The target is large ribosomal subunit protein uL18.

Target sequence: MKVDRKTATHRRHQRIRRKIAGTPEQPRLAVYRSNRHIYAQVIDDVHQRTLVAASTLEAPLRSGEEGTATCEAATAVGRLVAERAKEKGITAVVFDRGGKLYHGRVKAVADAAREAGLDF

Starting binder sequence: EKRYVFMPAPFPGKRIEFMFFDKLTQKFVYIPGPGIGPELHDDMTKEEIDKVVEEIVEEVYKNPELKKKIEELGFTKEELVEEMRDFYENNYLQ

A model of the two together, with the target as the first chain:
């Protein structure tokens, strides 16, 4: 039945999206947020550890009047996490947008990280 | 006002790792979590999120070493629940 096939396809799509994983050679760049802050992590899922992180919680990124949950703040987070990754020899990542659409703050982090030199 | 700001473990694989930001030193602090947690998905209901948070916190409090580490960072059990609920609602709620 066409409705049943659509339902099964939808469930498979959700499971596929949740299977993005990082390796030491190509770690996972993940973006998270809270009500007031934006976080980015570069994660080695094989060894189950965060290799680098950046957040609007940090004093350099909390400066100014633009706030800590805007697209401008996300751009700053993306640039900083990418710079830190490169300092540890990480240049290739797989981007994990989670369940959120690729726009707004999530896109701003990704665009900034790519501009700062991460391949993905 | 707390010195440490909580951030939950990354996914996938149901692994739970706790990360905190230390406002005094301006550094991230990483603490291994209970190891395995429930699967998360987009479009979770509040009830599903509450159940996930309860399960994770129970696993933390079954482990004396994890419990001690969390309490040393200044979090009560209730505060840990609230921080995790806030994180999961911001990132997984429908």
């Amino acid at each position: 039945m066409k409705v049943d096939r659509k339902t099964a396809t939808h469930r498979r799509h959700q499971r596929i999206r949740r299977k993005i994983a990082g390796t030491p050679e190509q770690p996972r760049l993940a973006v998270y947020r809270s009500n007031r802050h934006i976080y980015a992590q570069v994660i080695d899922d094989v060894h189950q550890r965060t290799l680098v992180a950046a957040s609007t919680l940090e004093a350099p990124l909390r400066s100014g009047e633009e706030g800590t949950a805007t697209c401008e703040a996300a751009t700053a987070v993306g640039r900083l996490v990418a710079e830190r990754a490169k300092e540890k020899g990480i240049t290739a990542v797989v981007f994990d947008r989670g369940g959120k659409l690729y726009h707004g703050r999530v896109k701003a982090v990704a665009d900034a990280a790519r501009e700062a030199g991460l391949d993905f | 006002e707390k010195r440490y700001v909580f951030m939950p473990a990354p996914f996938p694989g149901k692994r739970i790792e706790f990360m905190f930001f230390d406002k005094l030193t301006q550094k991230f602090v990483y603490i291994p979590g209970p190891g395995i947690g429930p699967e998360l998905h987009d479009d979770m209901t509040k009830e599903e999120i509450d159940k996930v948070v309860e399960e994770i916190v129970e696993e933390v409090y079954k482990n004396p070493e994890l419990k001690k580490k969390i309490e040393e960072l200044g979090f009560t059990k209730e505060e840990l629940v609230e921080e995790m609920r806030d994180f999961y609602e911001n990132n997984y709620l429908q």

Every structure and binding outcome described here is computationally predicted, and none is measured.

The first candidate carries Pro12Leu, in the binder's first strand, and is about level with the starting design in the prediction. Like the proline, the leucine rests against target Arg28 and Asp45. It also reaches target Ala21 and forms a backbone hydrogen bond to Asp45. These additions bring no clear benefit, so the starting design remains the running best.

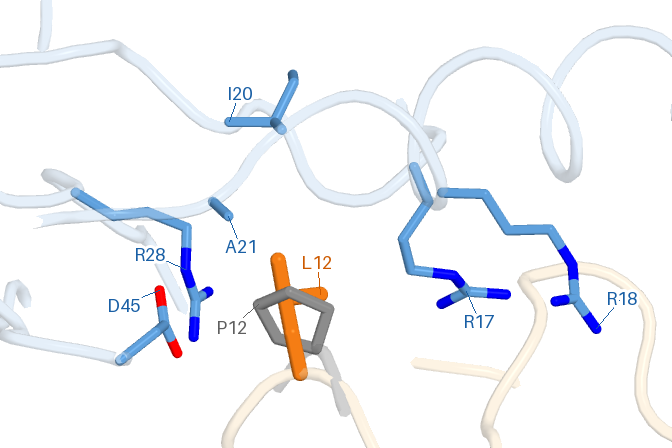
Pro12Leu, with the old side chain in gray, the new one in orange, and target Arg17, Arg18, Ile20, Ala21, Arg28 and Asp45 in blue. In every panel, a dashed line is a polar contact in that particular model; some don't hold up in repeat predictions, and the text doesn't count them.

With Gln26Phe, in the third strand, predicted affinity decreases. The glutamine hydrogen-bonds to the backbone of target Ala59, which a phenyl ring cannot do. The ring lies against target Glu58 instead, the binder shifts, and binder Phe28 loses touch with target Ala54 and Glu58. The glutamine probably helps hold this edge in position, and it stays.

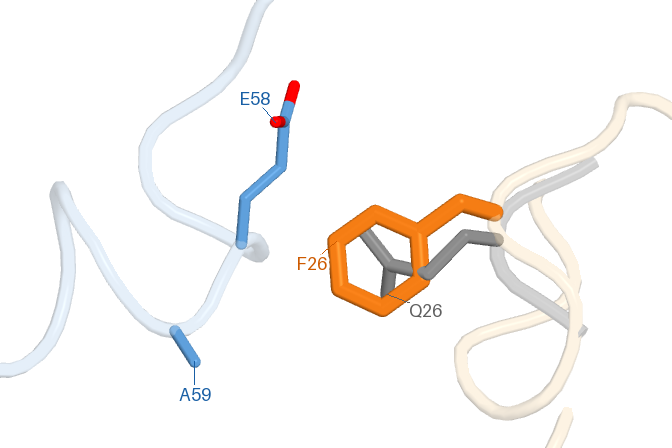
Gln26Phe beside target Glu58 and Ala59, with the old binder laid onto the new pose.

Phe87Glu/Tyr92Trp, in the third helix, comes out behind in the prediction and is dropped. Binder Phe87 lies against target Tyr32, whereas the glutamate finds no lasting partner. At position 92, contact moves from target Arg18 to Arg17, and the binder as a whole settles differently. Losing the aromatic pairing is a plausible cost, but this candidate cannot separate the two swaps.

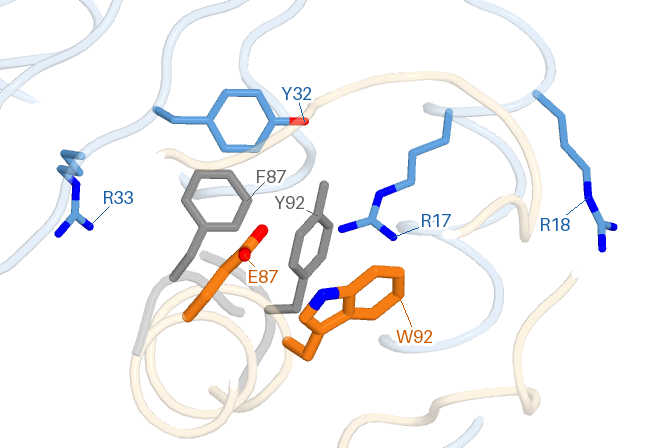
Phe87Glu/Tyr92Trp with target Arg17, Arg18, Tyr32 and Arg33.

Pro10Ser/Asn90Thr leaves predicted affinity about where it was. In the first strand, Ser10 makes a backbone hydrogen bond to target Arg28, which the proline only grazes. In the third helix, Thr90 keeps contact with target Ser34 and adds Arg33, but lacks the asparagine's hydrogen bond to target Asn35. The changes may offset one another, and neither swap is kept.

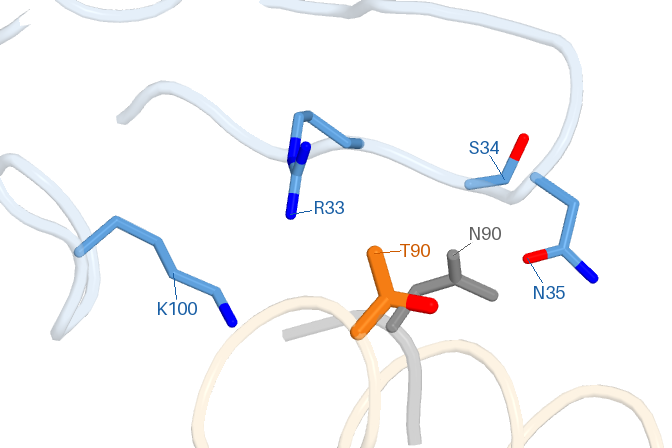
The Asn90Thr swap of this pair, with target Arg33, Ser34, Asn35 and Lys100.

Asn90Thr alone also ties with the running best by the score. The threonine again exchanges the bond to target Asn35 for contact with Arg33, and here its backbone bonds to target Lys100. The position seems to accept either small polar side chain, and the asparagine is retained.

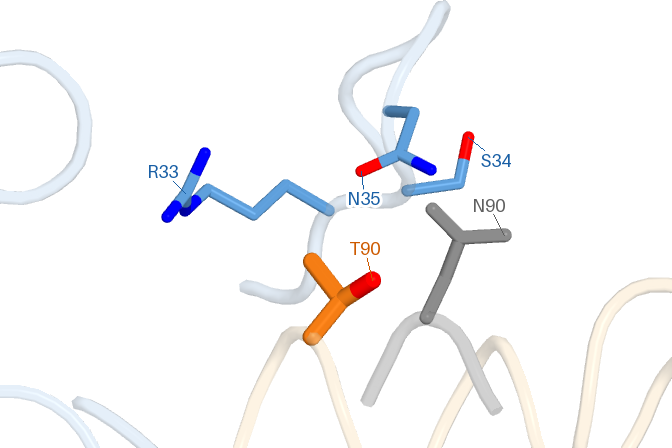
Asn90Thr with target Arg33, Ser34 and Asn35.

Met7Phe/Leu40Ala makes no appreciable difference to the prediction. In the first strand, Met7 touches target Tyr39 and Gln41, while the phenylalanine keeps only Tyr39. Binder Leu40, in a loop, merely brushes target Arg18, so shortening it probably gives up little. The pair is not carried forward.

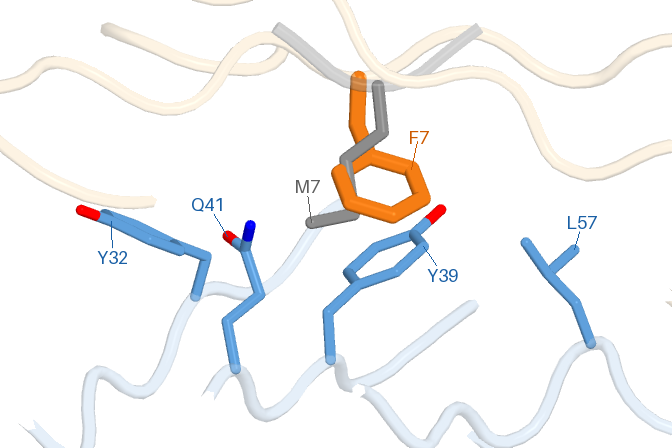
Met7Phe among target Tyr32, Tyr39, Gln41 and Leu57.

Pro8Met, in the first strand, brings a predicted gain and becomes the running best. The proline has no stable contact with the target, whereas the methionine forms a backbone hydrogen bond to target Tyr39, and the binder repositions. Proline lacks an amide hydrogen and restricts a strand's shape, so the benefit may owe as much to freeing the backbone as to the new side chain.

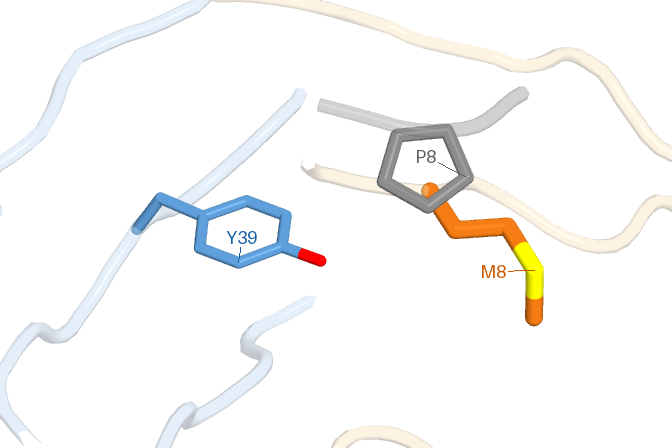
Pro8Met next to target Tyr39.

On this new background, Phe87Leu is inferior by the score and is discarded. The leucine loses the contact with target Tyr32 and only skims target Arg33 and Tyr39. Taken with the earlier glutamate, this suggests that position 87 needs the reach and flat face of an aromatic ring, and that hydrophobicity alone is not enough.

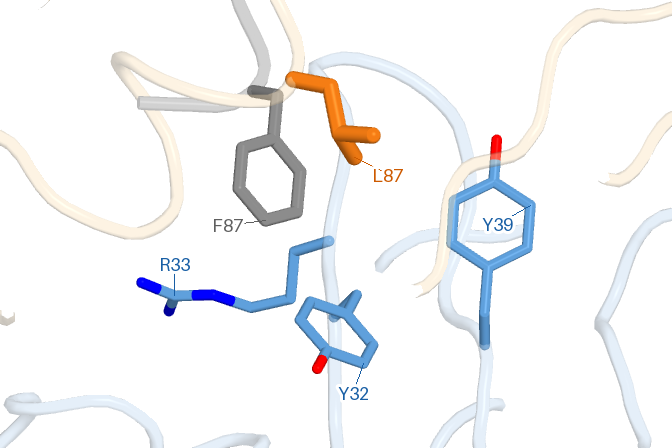
Phe87Leu with target Tyr32, Arg33 and Tyr39.

Pro12Leu returns, now alongside Met8, and predicted affinity increases. Where the proline meets target Arg28 and Asp45, the leucine settles against target Ile43, Gln48 and Arg49, whose aliphatic portions suit a branched hydrocarbon. Binder Phe11 gains a backbone hydrogen bond to target Arg28, and binder Arg15 bonds to the backbone of target Gln48. The same swap is neutral in the starting design, so Met8 apparently places the strand where leucine can use this site. Leu12 joins the running best.

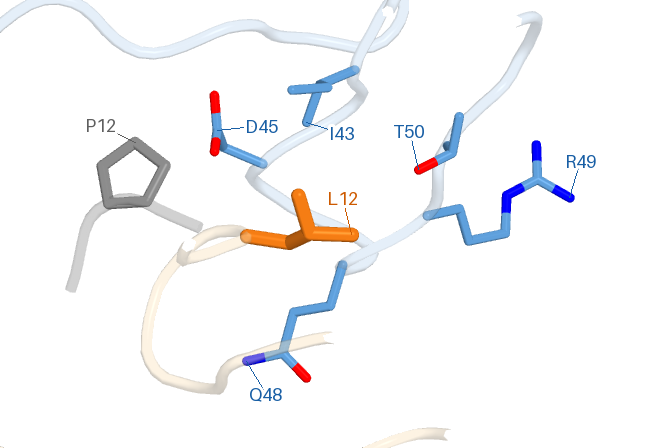
Pro12Leu with target Ile43, Asp45, Gln48, Arg49 and Thr50, the old binder superimposed on the new pose.

Glu82Lys, in the third helix, yields neither a predicted gain nor a loss. Neither side chain engages the target consistently, which probably explains why reversing the charge matters so little. Glu82 stays.

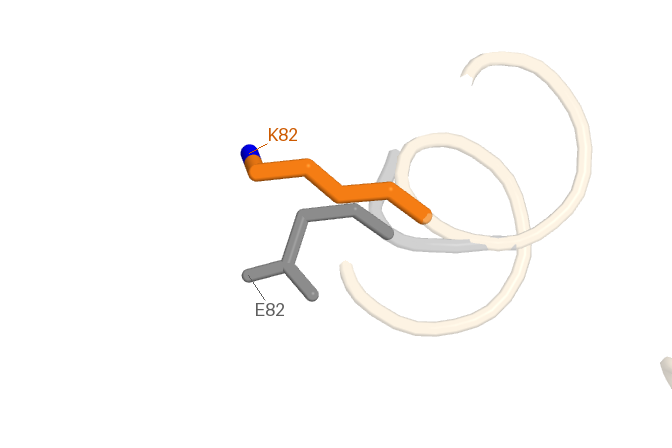
Glu82Lys, with no target residue near enough to be drawn.

Phe21Trp, in the second strand, comes out about even in the prediction and is not adopted. The indole covers target Leu57 and Glu58 as the phenyl ring does, although binder Gln26 loses its hydrogen bond to the backbone of target Ala59. There appears to be room for a larger ring, but no net reward.

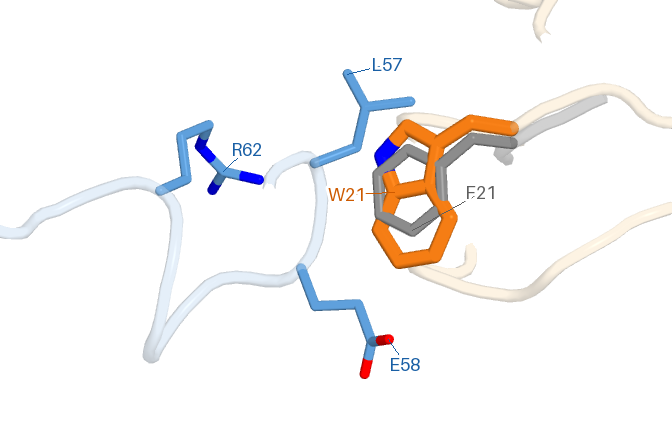
Phe21Trp with target Leu57, Glu58 and Arg62.

Phe21Val produces a large predicted loss. The valine still touches target Leu57 but no longer reaches Glu58. A short, branched side chain presumably covers too little of the surface that either ring spans, and the running best keeps its phenylalanine.

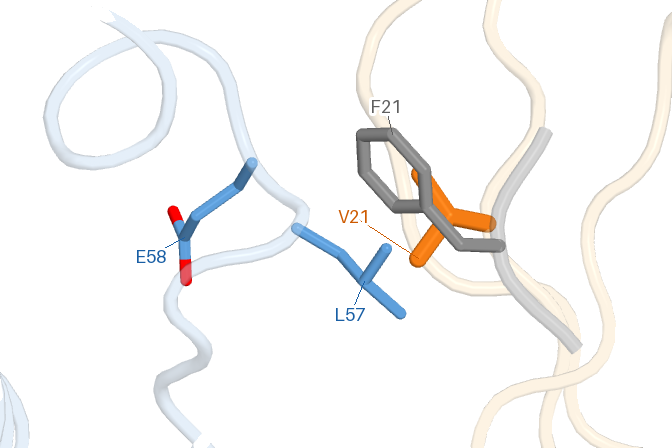
Phe21Val beside target Leu57 and Glu58.

With Pro10Phe, predicted affinity holds roughly steady. In the running best, the proline sits against target Tyr32, while the phenylalanine turns to target Gln41 and Ile43. Binder Leu12 loses target Ile43, and binder Glu17 loses its hydrogen bond to target Thr50. The ring seems to gain contacts at its neighbors' expense, and it is not kept.

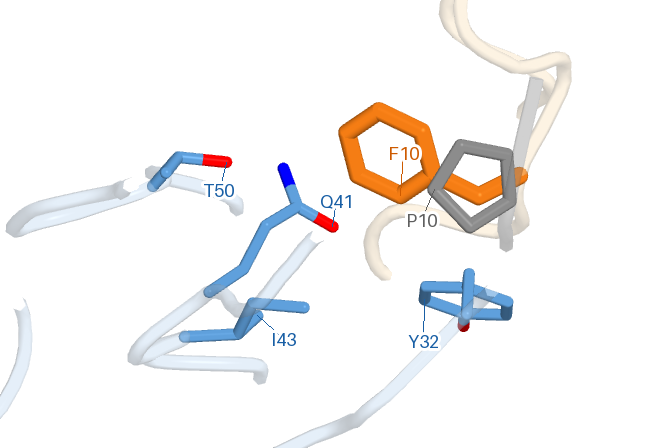
Pro10Phe with target Tyr32, Gln41, Ile43 and Thr50.

Phe21Arg falls far behind in the prediction and is rejected. The binder can no longer be placed reliably on the target, so there are no new contacts to interpret. A flexible, charged side chain is probably a poor substitute for a ring over target Leu57, even with the acidic Glu58 next door.

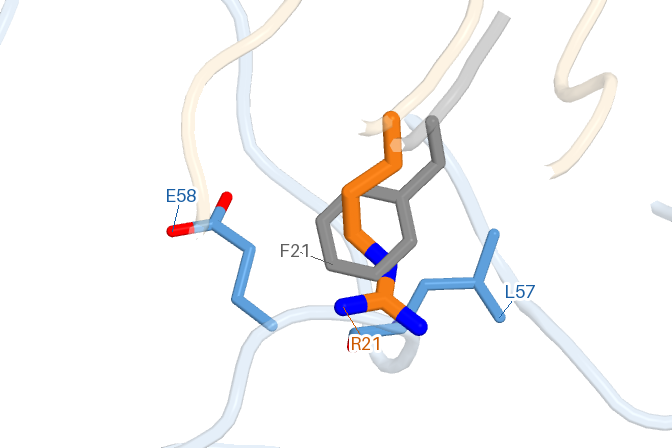
Phe21Arg with target Leu57 and Glu58.

For Phe21Tyr/Asp42Glu, predicted affinity decreases, and the running best is unchanged. The tyrosine preserves contact with target Leu57 and Glu58, but the bond from binder Gln26 to target Ala59 disappears. In the binder's loop, Asp42 touches target Gly98 and Gly99 and hydrogen-bonds to the Gly99 backbone; the longer glutamate simply touches Gly99. Since Phe21Trp sheds the same Gln26 bond without a clear penalty, the loop change may contribute, though neither swap is tested alone.

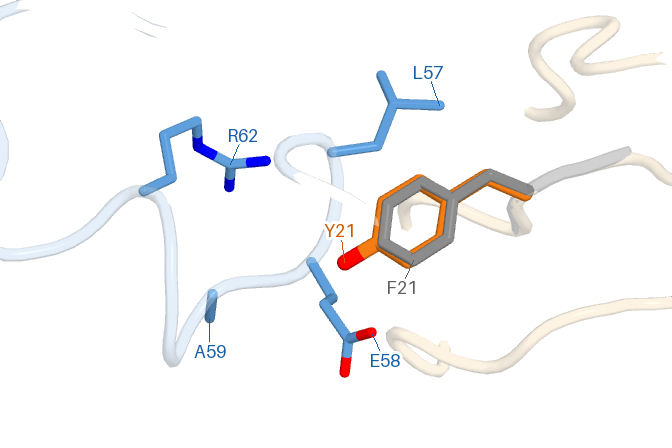
Phe21Tyr with target Leu57, Glu58, Ala59 and Arg62.

Pro10Thr/Lys23Arg comes out far ahead in the prediction, and both swaps enter the running best. Thr10 keeps the proline's contact with target Tyr32 and adds a hydrogen bond to target Gln41, a combination that suits a side chain bearing both a methyl and a hydroxyl. Binder Met8 gives up its own contact with Tyr32. Loop position 23 has no persistent target partner as either lysine or arginine. The contacts point toward the threonine, but without single swaps the credit belongs to the pair.

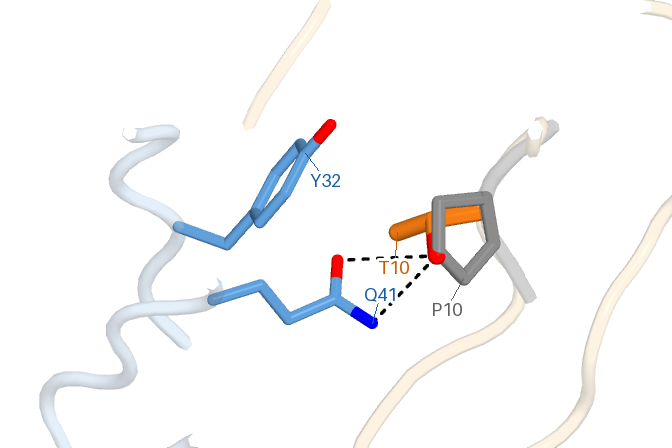
Pro10Thr with target Tyr32 and Gln41.

Leu12Met/Phe28Trp is far inferior by the score and is set aside. Met12 leaves the site formed by target Ile43, Gln48 and Arg49 for target Ala21 and Asp45. In the third strand, Trp28 keeps target Ala53 and Ser55, reaches Tyr39 and hydrogen-bonds to Glu58, but loses Ala54. The binder moves, separating its Met7 from target Leu57 and undoing the packing of its Met8 against target Tyr39 and Gln41. Either swap, or both, could be disturbing the fit of the sheet.

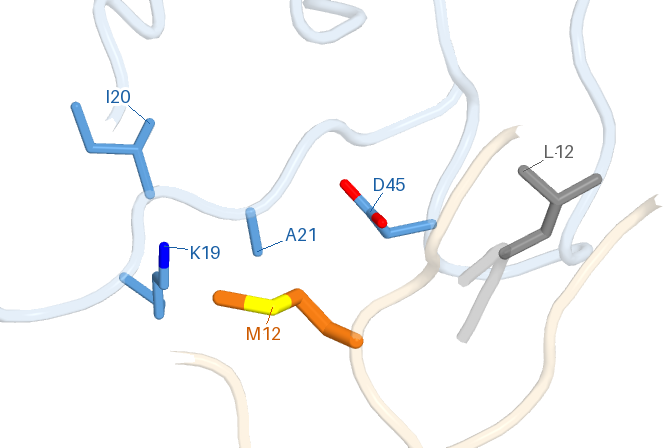
Leu12Met with target Lys19, Ile20, Ala21 and Asp45, the old binder overlaid on the new pose.

Glu17Phe, in the second strand, gives a predicted loss. The glutamate hydrogen-bonds to target Thr50, whereas the ring leans on target Gln48. Binder Arg15 loses its packing against that glutamine, and binder Thr10 loses its bond to target Gln41. Hydrophobic bulk seems a poor exchange for these polar interactions, so Glu17 remains.

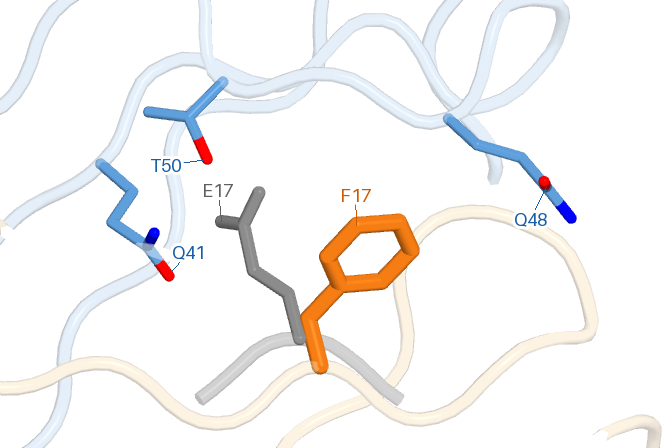
Glu17Phe with target Gln41, Gln48 and Thr50.

The best design overall carries Pro8Met/Pro10Thr/Pro12Leu/Lys23Arg. It is far superior to the starting design by the score, and its interface is predicted with confidence.

Final binder sequence: EKRYVFMMATFLGKRIEFMFFDRLTQKFVYIPGPGIGPELHDDMTKEEIDKVVEEIVEEVYKNPELKKKIEELGFTKEELVEEMRDFYENNYLQ

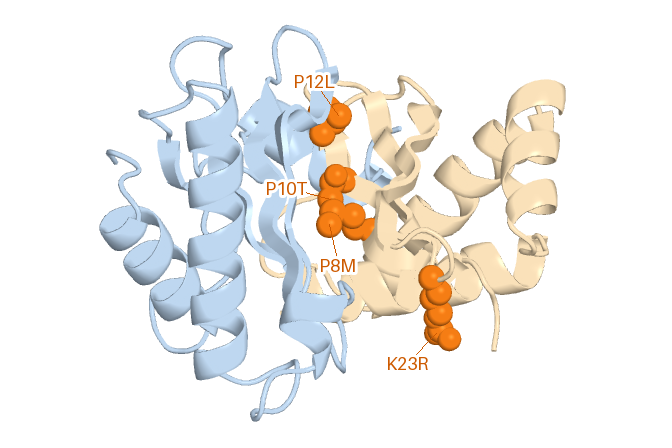
The whole final complex, with the target in pale blue, the binder in pale orange and the side chains of Pro8Met/Pro10Thr/Pro12Leu/Lys23Arg as orange spheres.

Against this target, the predictions favor a first strand whose prolines give way to residues matched to the surface beneath. Binder Met8 lies on target Tyr39 and Gln41, and the small, polar Thr10, introduced together with Arg23, spans target Tyr32 and Gln41. Once Met8 is present, the branched, hydrophobic Leu12 fits against target Ile43, Gln48 and Arg49. Removing a proline is not sufficient by itself, as the neutral Pro10Phe shows.

The predictions also favor aromatic rings at binder position 21, over target Leu57 and Glu58, and at position 87, against target Tyr32. Phenylalanine serves at both, and tryptophan is tolerated at 21. Around these, the favored design keeps polar side chains that form hydrogen bonds: binder Glu17 to target Thr50, binder Gln26 to the backbone of target Ala59, and binder Asp42 to the backbone of target Gly99. It also retains Phe28 across target Ala53 to Ser55, although the evidence for Phe28 and Asp42 comes only from paired swaps.

The changes to avoid, by these predictions, are a small or charged residue at 21, loss of the ring at 87, phenylalanine in place of the hydrogen-bonding residues at 17 or 26, and the combinations Leu12Met/Phe28Trp and Phe21Tyr/Asp42Glu.